User: The target is muconolactone D-isomerase from an unclassified Rhodanobacter: MNFLLNIIVRMQDVDASTKCALMKQEHIAAREHIANGQLRHIWRTPAQSGNWSIWDVDSTTELHEIVSGLPLYPWMTVTVHPLAAHPLMPHVKEAGLSGSDT

The starting nanobody is: QVQLVESGGGLVQPRGSLRLSCAASGFTLSDYYMSWYRQAPGKEREMVSTIRSSGRVTNYSDSVKGRFTISRDNAKNTVYLHMNSLKPEDTAVYYCNAPFIKSIPWGQGTQVTVSS

This is the structural model for those sequences.
């Protein structure tokens, strides 16, 4: 299931060392979700603290638990847009089925 | 009440095989992705492999790719790690978890020792 997320981060009252540690933990979490194929795309929002991202997860409950468990979650405003398949972009089949790594 | 139990570790010769099991009680594994991790003495815990709730495998670390296979049996509430062609560098305590889902506790792990 695909979801488009917008995340806005406001950490005005967080001291610099705590912010640095939280950002490191956030990047560790995000890298694992990228490696697991869950976090498929992430972009900075220009001139804003935050991002737009595409998540592929197996349920709304899984999405909620992943996002609410992110280190920066207490400082996030999260907007979730569920996405359905579009006929112009059908499910991509593994052409050739060559056993390429995923 | 909510618990993960890893088992199936032991002492094994190089190039040997083991099958690790991770059984959940008090919650349903089929709702979550699950990963195997390992921690060697004096090292940070590292991810080994991940399986989606659907059973789709999404990742193997480069060090185990082609030698280890992750699988799940949702009817038994269990995740497996089949380890083949074991090497001394695979010696570690092995854990199953989804550490970025705070409702899932860490288990005790299972020791795998590959003798030289």
């Amino acid at each position: 299931m695909n979801f488009l997320l917008n995340i806005i981060v406001r950490m005005q009252d967080v001291d610099a060392s705590t912010k640095c540690a939280l950002m490191k933990q956030e990047h560790i979490a995000a890298r694992e979700h990228i490696a697991n194929g869950q976090l498929r795309h992430i972009w900075r929002t220009p001139a804003q603290s935050g991002n737009w991202s595409i998540w592929d997860v197996d349920s709304t409950t899984e999405l909620h638990e992943i996002v609410s468990g992110l280190p920066l979650y207490p400082w996030m405003t999260v907007t979730v847009h569920p996405l359905a398949a579009h006929p112009l972009m059908p499910h991509v089949k593994e052409a050739g089925l060559s056993g390429s790594d995923t | 009440q909510v618990q993960l139990v890893e088992s199936g570790g032991g002492l094994v010769q190089p190039r040997g095989s083991l099958r690790l099991s991770c059984a959940a009680s008090g919650f349903t594994l089929s709702d979550y992705y699950m990963s195997w991790y390992r921690q060697a003495p004096g090292k940070e815990r590292e991810m080994v492999s991940t399986i989606r709730s659907s059973g789709r495998v999404t990742n193997y670390s480069d060090s185990v790719k082609g030698r280890f296979t992750i699988s799940r049996d949702n009817a038994k509430n269990t995740v497996y790690l089949h380890m083949n062609s074991l090497k001394p560098e695979d010696t570690a305590v092995y854990y199953c978890n989804a550490p970025f889902i705070k409702s899932i506790p860490w288990g005790q792990g299972t020791q795998v020792t590959v003798s030289s």

How does it sit?

Advisor: Its CDR2 residues Arg52 and Ser53 meet target Asp58, and Arg52 also reaches target Asp56. In CDR1, Tyr32 and Tyr33 lie along the target helix bearing Glu62, Glu65 and Ile66, as does Ile101 of CDR3. Binder Phe100 rests on another helix, around target Glu32 and His33.

Numbering is sequential along each chain, without an antibody scheme. All structures and binding effects here are computed, and none has been checked by experiment.

User: How does the binder fare with p.Tyr33Gln/p.Asn59Ile?

Advisor: It ranks about the same, so the starting design stays. Gln33 loses the ring's packing on target His33, Gln38 and Ile66, but its backbone gains a hydrogen bond to target Asp58. Binder position 59 remains peripheral. The pose shifts, and gains may offset losses.

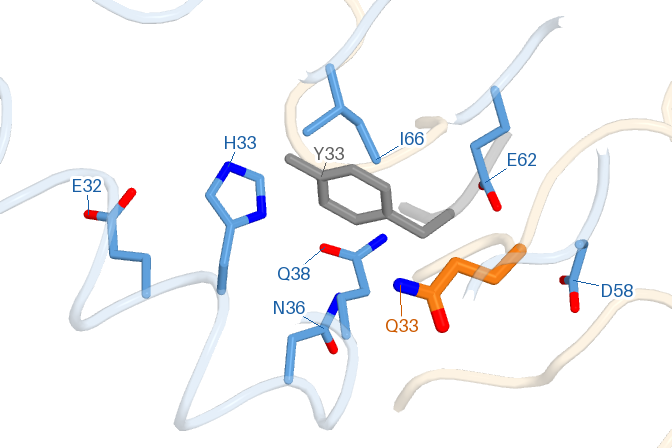
The p.Tyr33Gln site with target His33, Gln38 and Asp58, showing the old side chain in gray, the new in orange and target residues in blue. Here and below, any dashes link polar atoms that lie close in one sampled model; the discussion ignores those that don't recur across predictions.

User: What about p.Tyr33Lys/p.Arg52Met?

Advisor: Computed binding goes down sharply, with no reliable pose. Methionine cannot make Arg52's salt bridges to target Asp56 and Asp58, a plausible cost, though the Tyr33 ring disappears too.

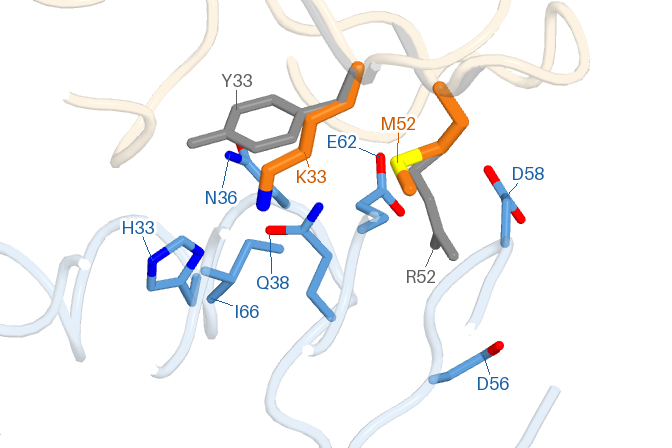
Substitutions p.Tyr33Lys/p.Arg52Met laid onto the earlier pose, near target Gln38, Asp56 and Asp58.

User: And p.Tyr32Leu?

Advisor: This design ranks far worse and cannot be placed confidently. Tyr32 lies against target Glu65, and branched leucine may be a poor replacement for that flat surface.

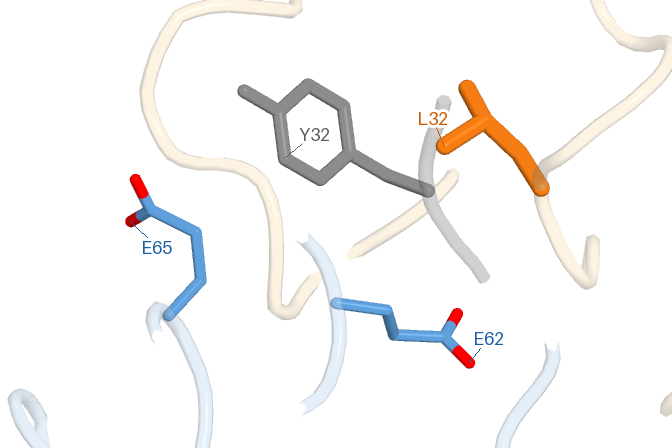
The p.Tyr32Leu site beside target Glu62 and Glu65.

User: What does p.Leu29Phe/p.Ser54Asp do?

Advisor: By the model, it is much less likely to bind, and its pose is uncertain. Leu29 has no lasting target contact, while Ser54 grazes target Asp58. An aspartate there could be repelled, but the substitutions are not separated.

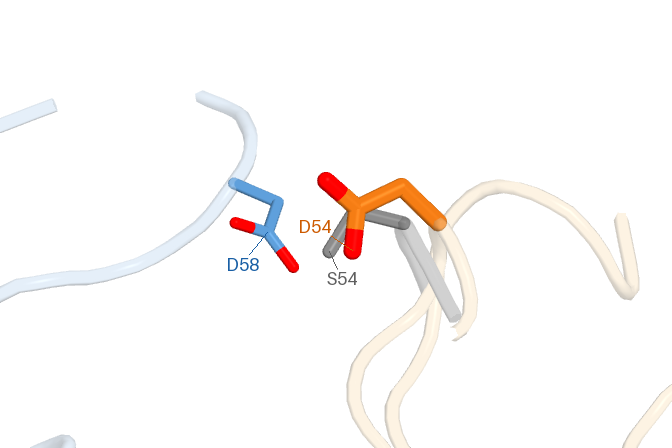
Substitution p.Ser54Asp laid onto the earlier pose, near target Asp58.

User: How about p.Ser53Arg/p.Phe100Tyr?

Advisor: It ranks far worse, without a dependable pose. Bulky arginine replaces a serine that hydrogen-bonds to target Asp58, and tyrosine adds a hydroxyl to a ring lying against target Ile28, Ala29, Glu32 and His33. Either might crowd the interface.

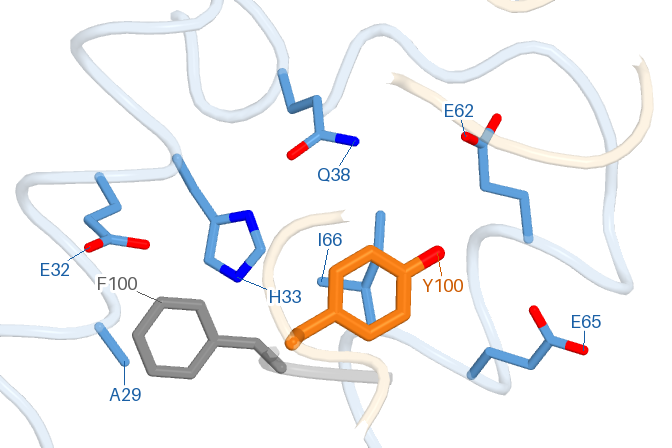
The p.Phe100Tyr site with target Ala29, Glu32 and His33.

User: And p.Ser53Asn?

Advisor: Computed binding goes up, making this the best design so far. Asn53 keeps its backbone hydrogen bond to target Asp58 and exchanges serine's side-chain bond for packing. Binder Asp31 gains contact with target Ser59, and binder Tyr32 with target Glu62, while binder Tyr33 leaves target His33 and Ile66. The benefit may come from settling toward the target's Asp58 loop.

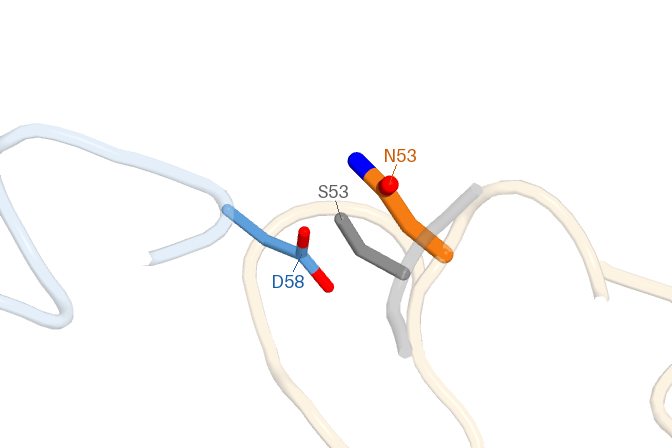
Substitution p.Ser53Asn beside target Asp58, with the old binder laid onto the new pose.

User: Carrying Asn53 forward, what about p.Arg56Phe/p.Phe100Leu?

Advisor: Computed binding goes down steeply, leaving no trustworthy pose. In the best design so far, binder Arg56 forms a salt bridge with target Glu94, which phenylalanine cannot do. Leucine also replaces the ring against target Glu32 and His33, so the cause is unresolved.

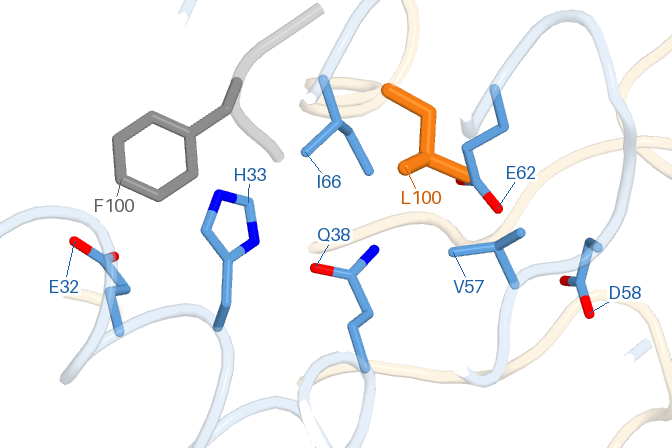
Substitution p.Phe100Leu laid onto the earlier pose, near target Glu32 and His33.

User: What happens with p.Asn59Arg/p.Ile101Leu?

Advisor: The design ranks far worse, and its placement is unclear. Asn59 only brushes target Ala35 and Asn36, where arginine may not fit. Alternatively, leucine's different branching may spoil Ile101's packing against target Glu65 and Ile66.

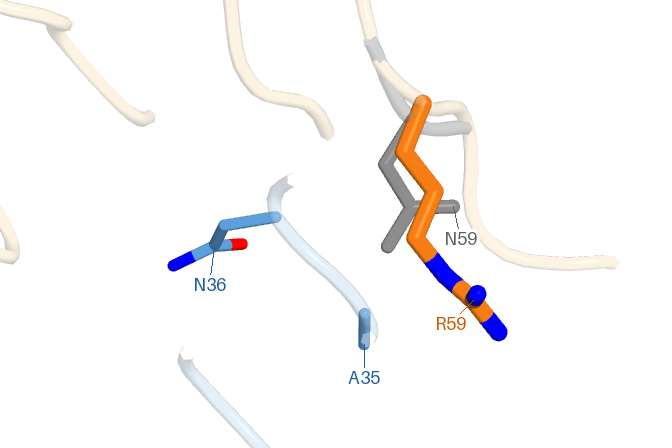
Substitution p.Asn59Arg laid onto the earlier pose, near target Ala35 and Asn36.

User: And p.Tyr32Phe/p.Tyr33Arg?

Advisor: This is more likely to bind, by the model, and becomes the best design so far. Phe32 gives up a hydrogen bond to target Glu65 but keeps a ring against that helix. Where Tyr33 packed against target Asp58, Arg33 forms salt bridges with target Asp58 and Glu62, besides hydrogen bonds to the target backbone at Asn36 and Asp56. Matching this acidic patch plausibly outweighs the bonds that binder Thr50 and Thr58 lose to target Asn36, though neither substitution is tested alone.

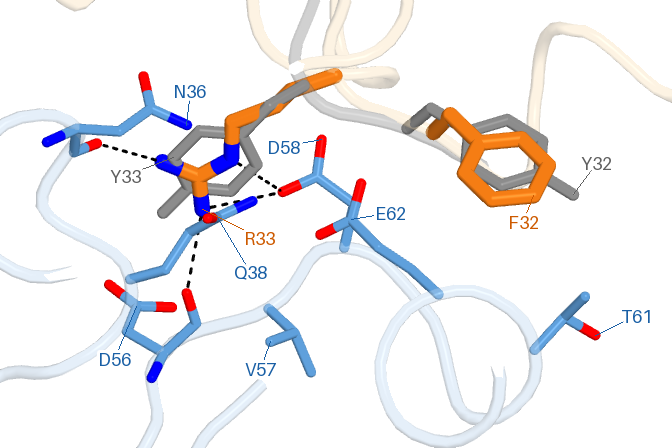
Substitutions p.Tyr32Phe/p.Tyr33Arg among target Asn36, Asp56, Asp58 and Glu62.

User: With both kept, how does p.Arg56Ile fare?

Advisor: It ranks worse. The salt bridge and packing with target Glu94 vanish, and isoleucine merely skims target Thr102, apparently too little compensation.

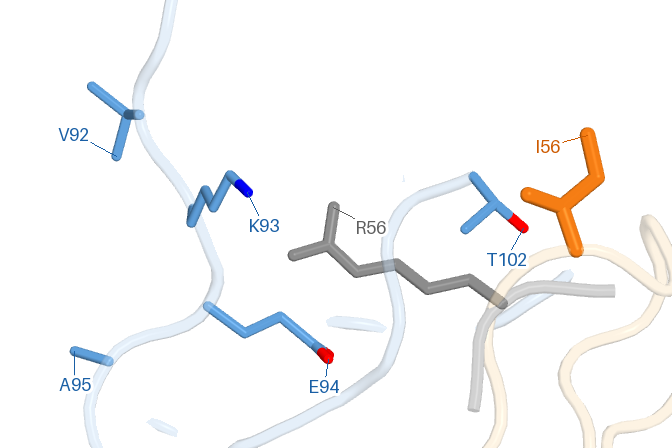
The p.Arg56Ile site with target Glu94 and Thr102.

User: What about p.Lys102Arg?

Advisor: Computed binding is essentially unchanged, so lysine stays. Lys102 packs against target Gly69 and hydrogen-bonds to its backbone, whereas arginine hardly reaches it. That contact seems dispensable.

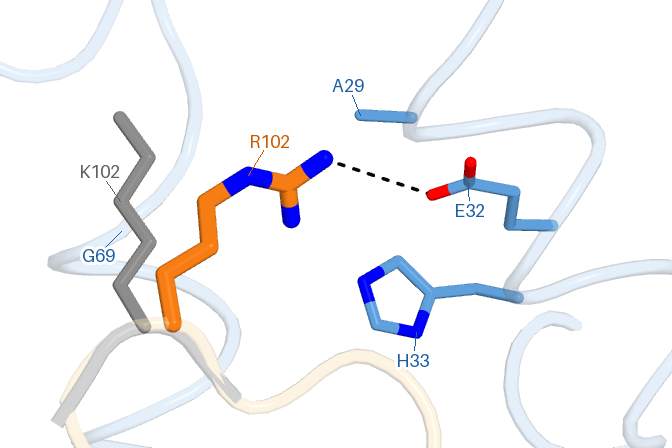
The p.Lys102Arg site with target Glu32, His33 and Gly69.

User: And p.Asn53His/p.Ser54Asp?

Advisor: The model finds this far less likely to bind and settles on no clear pose. Histidine may disrupt Asn53's bonding and packing with target Asp58. Ser54 has no stable contact, but aspartate again brings negative charge near that acidic loop.

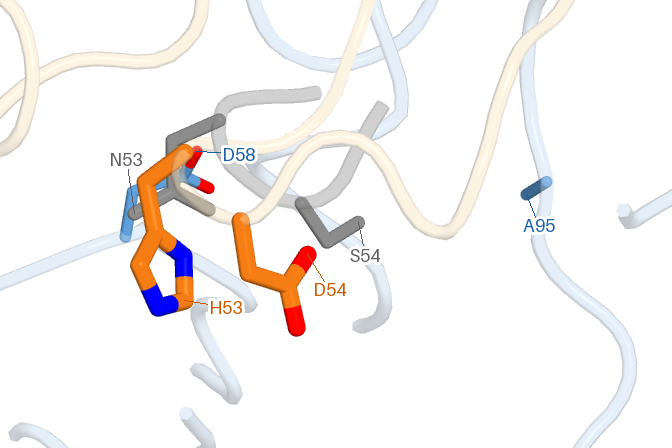
Substitutions p.Asn53His/p.Ser54Asp with target Asp58 and Ala95.

User: How does p.Arg52Ile/p.Phe100Tyr do?

Advisor: It ranks far worse, with no convincing placement. Isoleucine cannot replace Arg52's salt bridges to target Asp56, Asp58 and Glu94. The added hydroxyl near target Glu32 and His33 might also contribute.

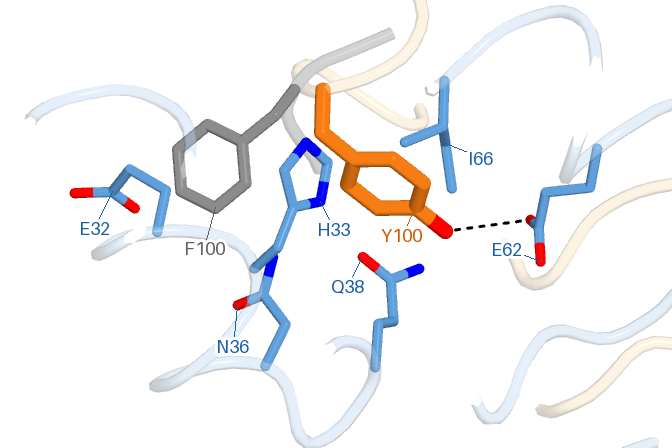
The p.Phe100Tyr site with target Glu32, His33 and Gln38.

User: What about p.Leu29Phe/p.Phe100Gly?

Advisor: Computed binding goes up, and this is now the best design so far. Position 29 has no persistent target contact before or after. Glycine gives up the ring's packing on target Glu32 and His33, while binder Pro99 gains a backbone hydrogen bond to target Gln38 and binder Asp31 bonds to target Thr61. Binder Arg33 and Arg52 each lose a hydrogen bond. Glycine may let CDR3 settle differently, or Phe29 may reshape CDR1 from within.

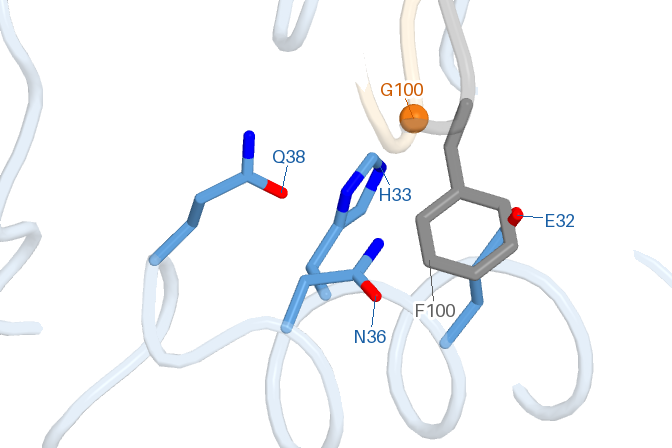
The p.Phe100Gly site with target Glu32, His33, Asn36 and Gln38.

User: Building on that pair, what does p.Arg33Trp do?

Advisor: The design ranks far worse. Tryptophan packs against target Gly37, Gln38, Asp58 and Glu62 and still makes hydrogen bonds, but the salt bridges to both acids are gone. This suggests that charge matters more here than added packing.

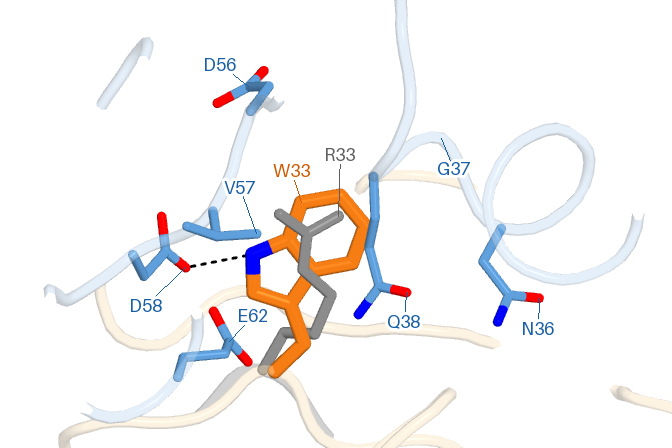
The p.Arg33Trp site with target Gly37, Gln38, Asp58 and Glu62.

User: And p.Arg56Ser/p.Lys102Arg?

Advisor: Computed binding holds about level, and neither substitution is kept. Ser56 loses the salt bridge to target Glu94. Arg102 trades lysine's hydrogen bond to target Gly69 for one to target His33 and a salt bridge with target Glu32. One ion pair may compensate for the other.

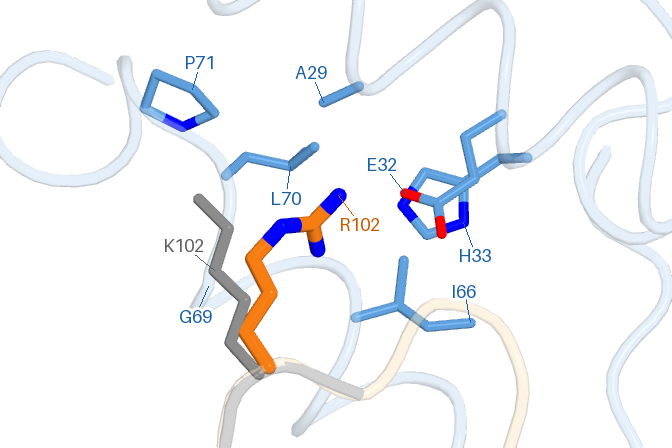
The p.Lys102Arg site with target Glu32, His33 and Gly69.

User: How about p.Asn53Arg/p.Ser103Glu?

Advisor: It is much less likely to bind, by the model. Arg53 retains asparagine's contacts with target Asp58, and binder Met47 gains packing on target Leu97. However, Ser103's hydrogen bond to target Glu65 gives way to closely opposed negative charges. Repulsion is a likely explanation, although a cost from Arg53 cannot be excluded.

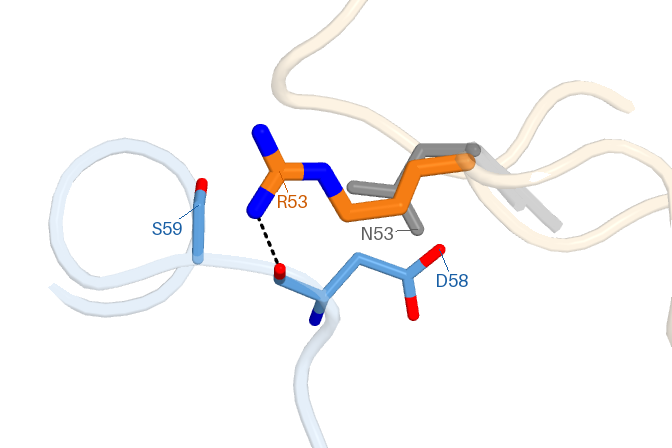
The p.Asn53Arg site with target Asp58 and Ser59.

User: Which design is best overall?

Advisor: The one carrying p.Leu29Phe/p.Tyr32Phe/p.Tyr33Arg/p.Ser53Asn/p.Phe100Gly. It ranks far better than the start, and its interface is predicted with confidence.

Its sequence is: QVQLVESGGGLVQPRGSLRLSCAASGFTFSDFRMSWYRQAPGKEREMVSTIRNSGRVTNYSDSVKGRFTISRDNAKNTVYLHMNSLKPEDTAVYYCNAPGIKSIPWGQGTQVTVSS

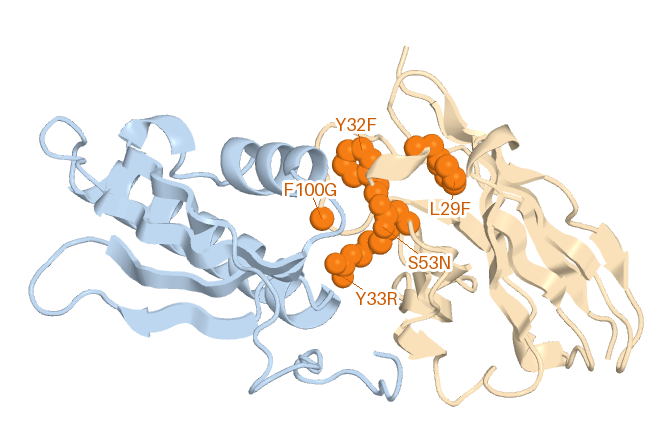
The final complex, with the target pale blue, the binder pale orange and side chains that differ from the start as orange spheres.

User: What does this target want from a binder?

Advisor: The predictions favor positive charge facing its acidic surface: binder Arg33 against target Asp58 and Glu62, binder Arg52 against target Asp56 and Asp58, and binder Arg56 against target Glu94.

Around these, they favor an aromatic ring at binder position 32 and asparagine at 53. The best design also retains Ile101 for packing and the small, polar Ser103 beside target Glu65, while binder Asp31 bonds to target Ser59 and Thr61. Glycine at binder position 100 is supported only together with Phe29.

The predictions discourage replacing binder Arg33 or Arg52 with hydrophobic side chains, or putting leucine at 32. Acids at binder positions 54 and 103 and tyrosine at 100 also look unfavorable, though that evidence comes entirely from paired substitutions.